The target is human Elongator complex protein 6 (ELP6): MFVELNNLLNTTPDRAEQGKLTLLCDAKTDGSFLVHHFLSFYLKANCKVCFVALIQSFSHYSIVGQKLGVSLTMARERGQLVFLEGLKSAVDVVFQAQKEPHPLQFLREANAGNLKPLFEFVREALKPVDSGEARWTYPVLLVDDLSVLLSLGMGAVAVLDFIHYCRATVCWELKGNMVVLVHDSGDAEDEENDILLNGLSHQSHLILRAEGLATGFCRDVHGQLRILWRRPSQPAVHRDQSFTYQYKIQDKSVSFFAKGMSPAVL

The starting nanobody, numbered sequentially along its chain, is: QVQLVESGGGLVQAGGSLRLSCAASGFTFKRYVMAWFRRAPGKEREFVAAISRSGGVTYYTDSVEGRFTISRDHAKNTVSLQMNSLRPEDTAVYYCAADVSGYYMVSADDYDYWGQGTRVTVSA

All structures and binding effects described here are computed, not measured.

The first variant combines p.Tyr103Met and p.Ala108Leu in CDR3. Binder Tyr103 lies against target Leu197, Ser201, Ile207, Arg209 and Leu228, while Ala108 has no stable contact. The predicted consequence is greatly weakened binding, and the starting design remains the running best. The variant cannot be placed reliably on ELP6. Methionine may fill this largely hydrophobic patch less well than an aromatic ring, although neither edit is tested alone.

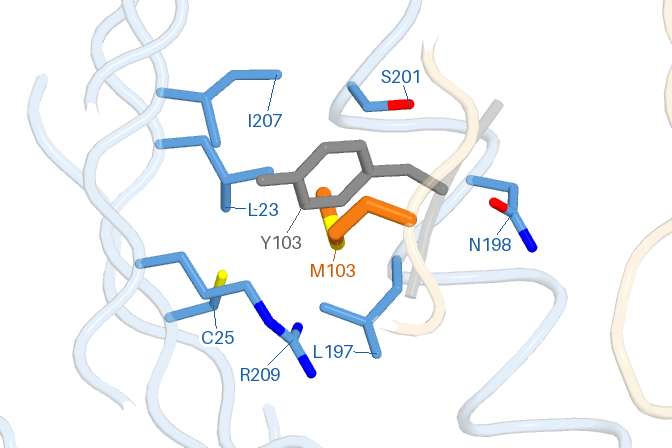
Binder p.Tyr103Met is shown with the old side chain in gray, the new one in orange and target residues, including Leu197, Ile207 and Arg209, in blue. In every panel, a dashed line is a polar contact in that particular model; the description keeps to bonds found in a majority of the models.

The next variant pairs p.Tyr103Met with p.Val57Leu in CDR2, where the valine rests on target Ile195 and Asn198. Following these edits, ELP6 is expected to be bound far worse than by the running best. Again no dependable binding geometry emerges. The edit common to both variants points to the loss of Tyr103 as the likely cause, without proving it.

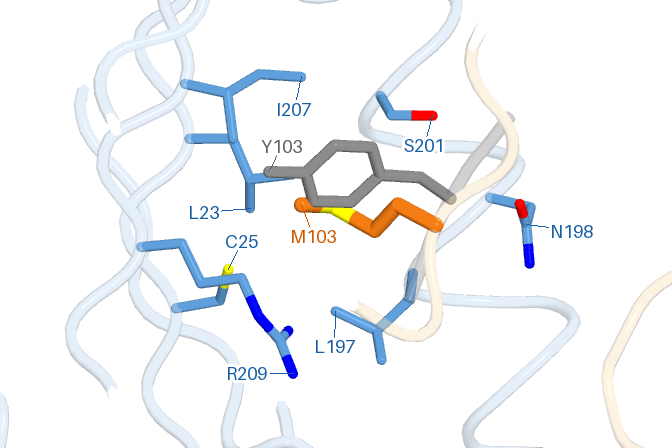
Binder p.Tyr103Met is shown in this variant near target Leu197, Ser201, Ile207 and Arg209.

The binder is next changed by p.Val100Thr and p.Ala108Pro in CDR3. Val100 only grazes target Arg209, and Ala108 has no steady partner. What follows for predicted binding is enhancement, and both edits enter the running best. Contacts at the edited positions are unchanged, though binder Lys30 gains a salt bridge to target Glu189. Proline may stiffen the loop, or threonine may suit a polar edge, but the local contacts do not explain the gain.

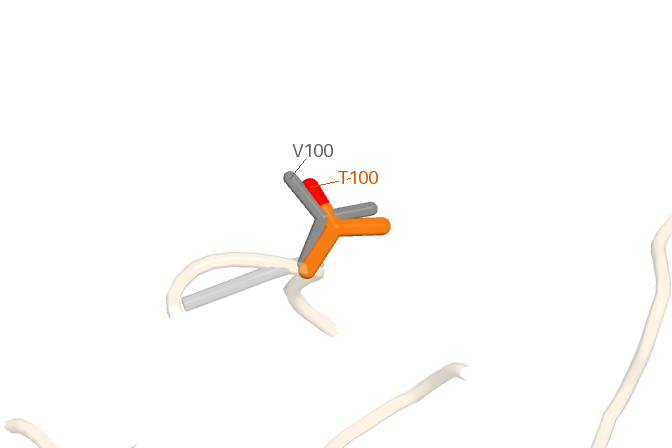
Binder p.Val100Thr is shown with no target residue close enough to be drawn.

Another variant combines p.Tyr59Arg in CDR2 with the reversion p.Pro108Ala. Tyr59 sits against target His202, and Pro108 makes no persistent contact. These edits leave the nanobody a much weaker predicted binder and are not kept. Its position on ELP6 becomes uncertain. A flexible, charged arginine is plausibly a poor substitute for a ring beside His202, though the reversion may contribute.

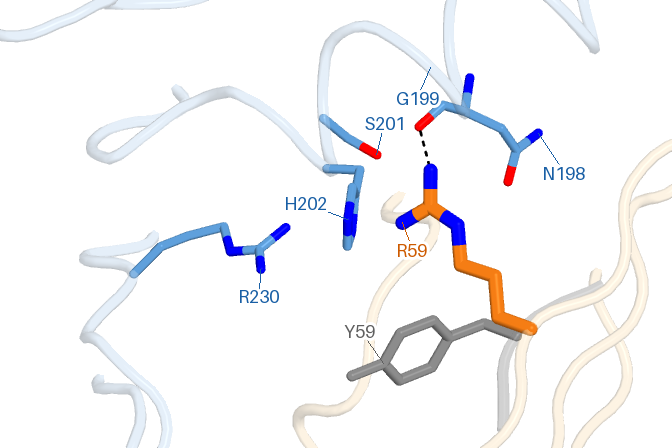
Binder p.Tyr59Arg is shown near target Asn198, His202 and Arg230.

The edits p.Lys30Ile and p.Ser54Lys alter CDR1 and CDR2. Lys30 touches target Ala188 and pairs with Glu189, while Ser54 hydrogen-bonds to target Asp194 through its backbone and side chain. The computed effect on binding is strongly unfavorable, so the running best stands. No trustworthy new contacts can be assigned. Isoleucine cannot form the salt bridge, and lysine may be too long for the serine's place despite the acidic surroundings; either could account for the loss.

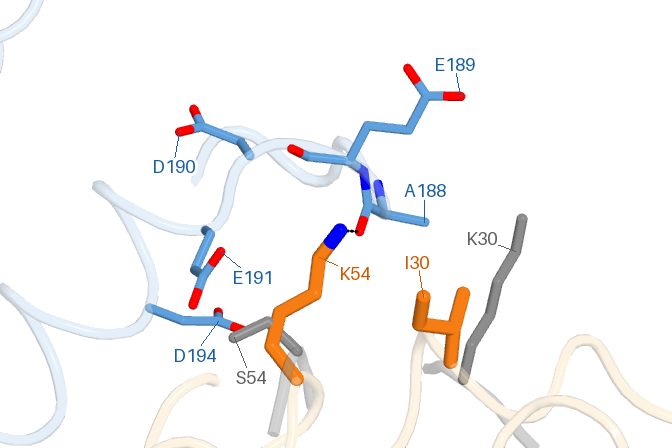
Binder p.Ser54Lys and p.Lys30Ile are shown near target Ala188, Glu189, Glu191 and Asp194.

In CDR3, p.Gly102Asn is tried with p.Pro108Ala. The Gly102 backbone hydrogen-bonds to target Asn198, whereas Pro108 has no regular partner. Against the running best, this variant is predicted to bind far more weakly, and it is dropped. The complex is poorly defined. The close backbone approach may need glycine's small size or conformational freedom, but the proline is lost at the same time.

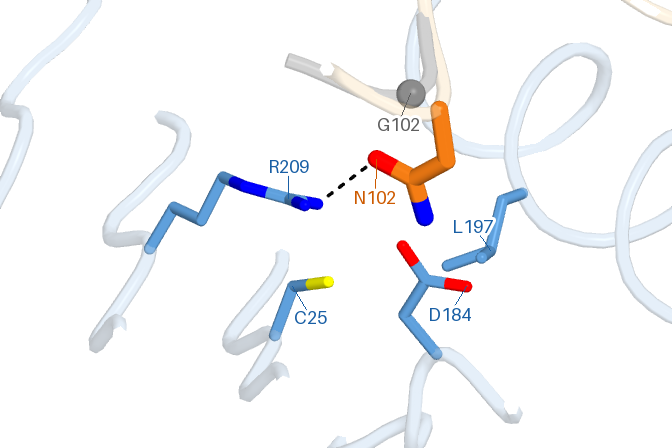
Binder p.Gly102Asn is shown near target Cys25, Asp184, Leu197 and Arg209.

The same p.Pro108Ala edit next accompanies p.Asp99Ser. Binder Asp99 only brushes target Arg226 in the running best, although they form a salt bridge in the starting design. The modelled consequence is sharply weakened binding, and neither edit is retained. No clear docking arrangement is found. Removing a negative charge near Arg226 may be costly. Every variant with p.Pro108Ala fares badly, however, so the reversion may share responsibility, even though the starting design forms an interface with alanine there.

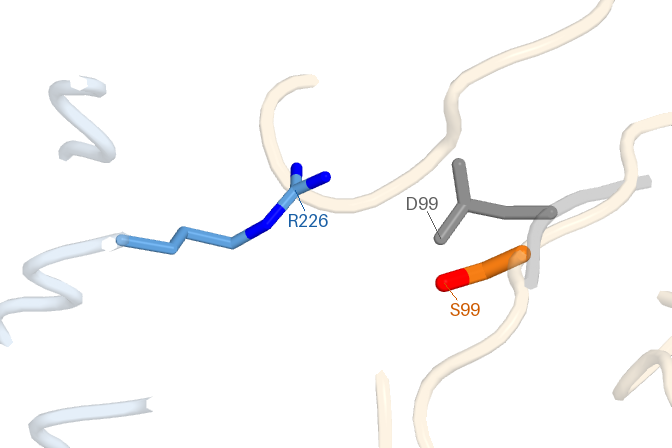
Binder p.Asp99Ser is shown beside target Arg226.

A further variant carries p.Arg53Asn and p.Met105Arg. Arg53 in CDR2 forms salt bridges with target Asp184 and Asp194, close to the like-charged Arg209. Met105 in CDR3 skims target Leu228, Arg230 and Asp240. Following these edits, ELP6 is predicted to be bound much worse than by the running best, which stays in place. The modelled placement is unreliable. Losing the salt bridges is a plausible cause, as is adding positive charge near target Arg230.

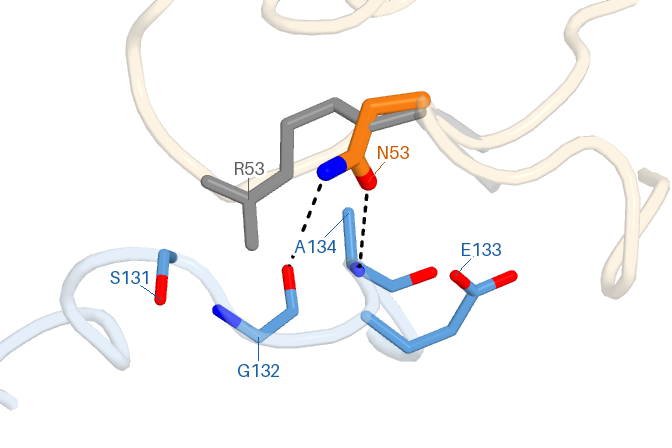
Binder p.Arg53Asn is shown with the old binder laid onto the new pose, near target Ser131, Gly132, Glu133 and Ala134.

The binder is then changed by p.Lys30Arg and p.Val57Ser. Lys30 contacts target Ala188 and Glu189, and Val57 leans on target Ile195 and Asn198. The result is a slight enhancement of predicted binding, and both edits are carried forward. Arg30 stays against Ala188 without the Glu189 salt bridge, and Ser57 makes only glancing contact with the valine's former partners. These reduced contacts do not explain the gain, but they suggest that neither that salt bridge nor the valine is essential.

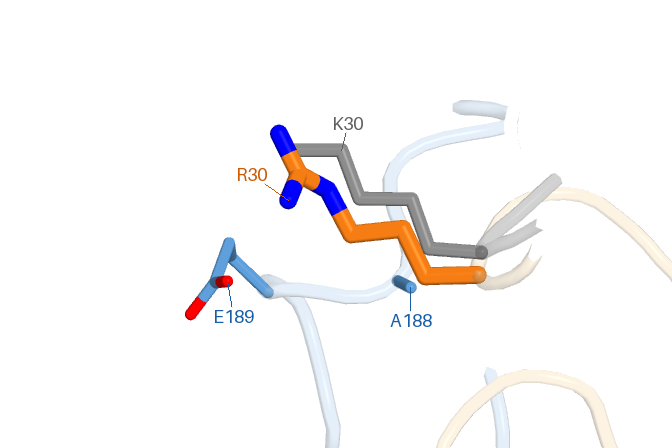
Binder p.Lys30Arg is shown beside target Ala188 and Glu189.

The single edit p.Thr100Trp replaces a CDR3 residue in marginal contact with target Arg209. It leaves the nanobody a far weaker binder in the prediction and is not adopted. The variant has no well-defined position on the target. Since valine and threonine are both accommodated, the large indole probably crowds the interface or distorts the loop.

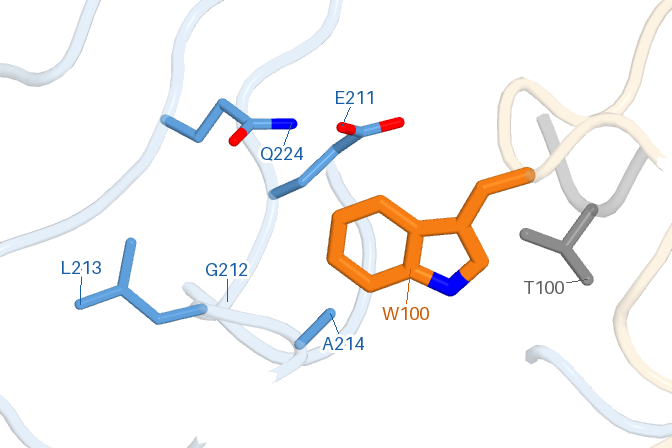
Binder p.Thr100Trp is shown near target Glu211, Leu213 and Gln224.

In CDR2, p.Ser57Val is combined with p.Tyr59Leu. Ser57 lightly touches target Ile195 and Asn198. Tyr59 lies against target Asn198 and His202 and hydrogen-bonds to the Asn198 backbone. The computed effect on binding is highly unfavorable, and the running best is unchanged. The new interface is too uncertain to describe. Earlier designs accommodate Val57, so p.Tyr59Leu is the likelier cause: leucine, like the arginine tried before, lacks the tyrosine's ring and hydroxyl.

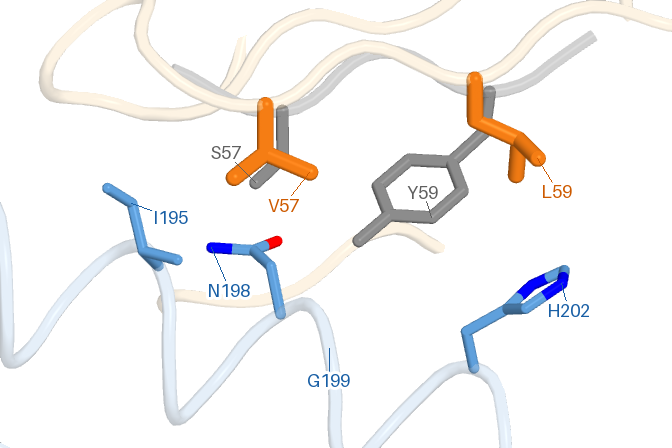
Binder p.Tyr59Leu and p.Ser57Val are shown near target Ile195, Asn198, Gly199 and His202.

The edit p.Val106Thr alters a CDR3 valine that rests against target Arg239 and Asp240. Compared with the running best, this variant is predicted to bind far more tightly, and it takes over. Thr106 stays against Asp240 and adds hydrogen bonds involving both its backbone and its carboxylate. Elsewhere, binder Met105 settles onto target Leu228, Pro108 meets target Arg239, and framework Arg45 gains a backbone hydrogen bond with Arg239. Threonine keeps the branched shape of valine while offering the aspartate a hydroxyl, which probably anchors this stretch of the loop.

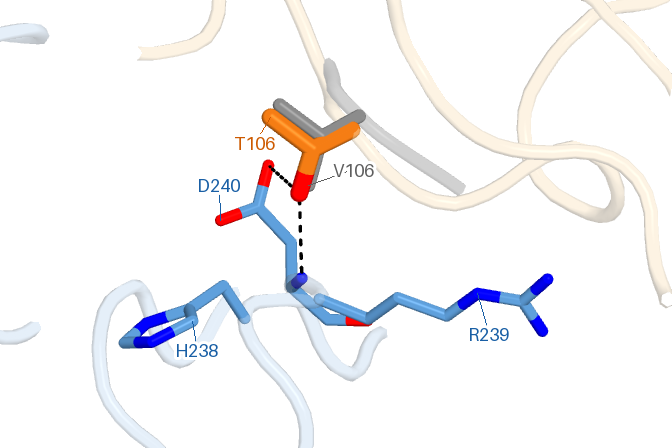
Binder p.Val106Thr is shown near target His238, Arg239 and Asp240.

At the same position, p.Thr106Lys replaces the threonine that hydrogen-bonds to target Asp240. The predicted consequence is weakened binding, so Thr106 stays. Lys106 lies along target Arg239 and Asp240 and keeps a backbone hydrogen bond to Asp240, but the other hydrogen bonds disappear. Binder Asp109 gains contact with target Val265. A short, well-placed hydroxyl appears to serve better than a long cation, which may also be repelled by Arg239.

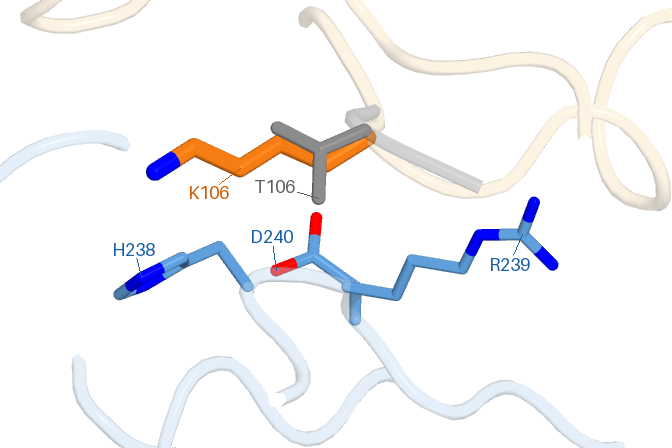
Binder p.Thr106Lys is shown near target His238, Arg239 and Asp240.

The edits p.Arg30Tyr and p.Arg53Tyr exchange charges for aromatic rings. Arg30 touches target Ala188 and hydrogen-bonds to its backbone, while Arg53 pairs with target Asp184 and Asp194. Following these edits, ELP6 is expected to be bound far worse than by the running best, and both are discarded. No credible binding mode results. Neither tyrosine nor the earlier asparagine at position 53 can form the salt bridges, which suggests that the charge matters, although neither is tested alone.

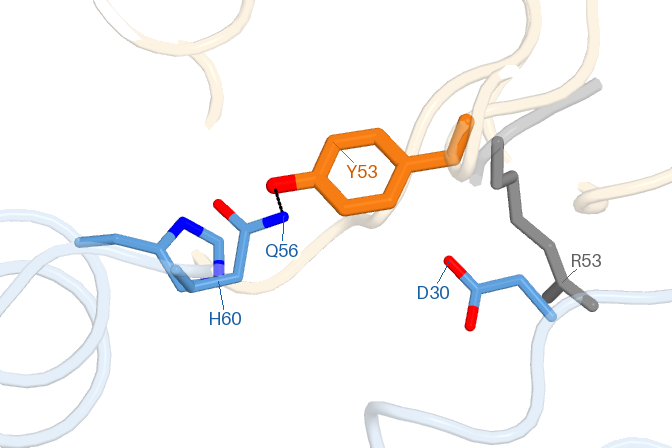
Binder p.Arg53Tyr is shown with the old binder laid onto the new pose, near target Asp30, Gln56 and His60.

The overall best design carries p.Lys30Arg, p.Val57Ser, p.Val100Thr, p.Val106Thr and p.Ala108Pro. Its interface is modelled with confidence, and it is predicted to bind far better than the starting design.

Its sequence is: QVQLVESGGGLVQAGGSLRLSCAASGFTFRRYVMAWFRRAPGKEREFVAAISRSGGSTYYTDSVEGRFTISRDHAKNTVSLQMNSLRPEDTAVYYCAADTSGYYMTSPDDYDYWGQGTRVTVSA

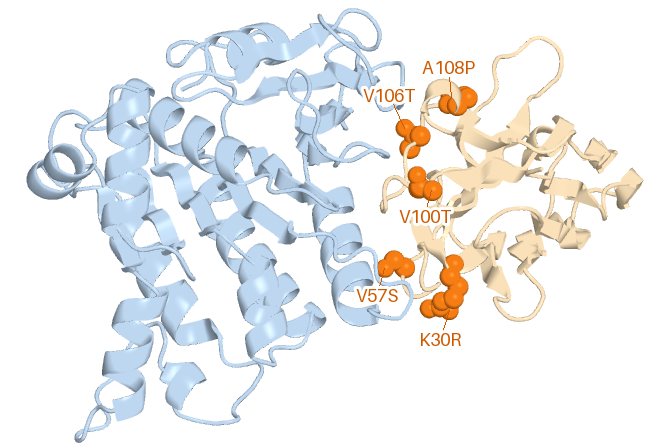
The whole final complex is shown with ELP6 in pale blue, the binder in pale orange and the side chains that differ from the start as orange spheres.

Against ELP6, the predictions favor an interface carried by CDR2 and CDR3. The clearest preference, isolated by single edits, is for threonine over valine or lysine at binder position 106, opposite target Asp240. Evidence from paired edits favors aromatic Tyr103 on the target's Leu197, Ile207 and Leu228 patch, and Tyr59 against target Asn198 and His202. It also supports positive Arg53 and small, polar Ser54 at the acidic site around target Asp194, Gly102 beside target Asn198, and negative Asp99 near target Arg226. Binder Ser52, Ser101, Tyr104 and Asp110 supply further hydrogen bonds but are never varied. Arg30, Ser57, Thr100 and Pro108 accompany predicted gains, though their separate contributions are unresolved. The predictions argue against a bulky residue at position 100, against giving up the tyrosine rings or the Arg53 charge, and against replacing a hydrogen-bonded hydroxyl with lysine simply because a target aspartate is nearby.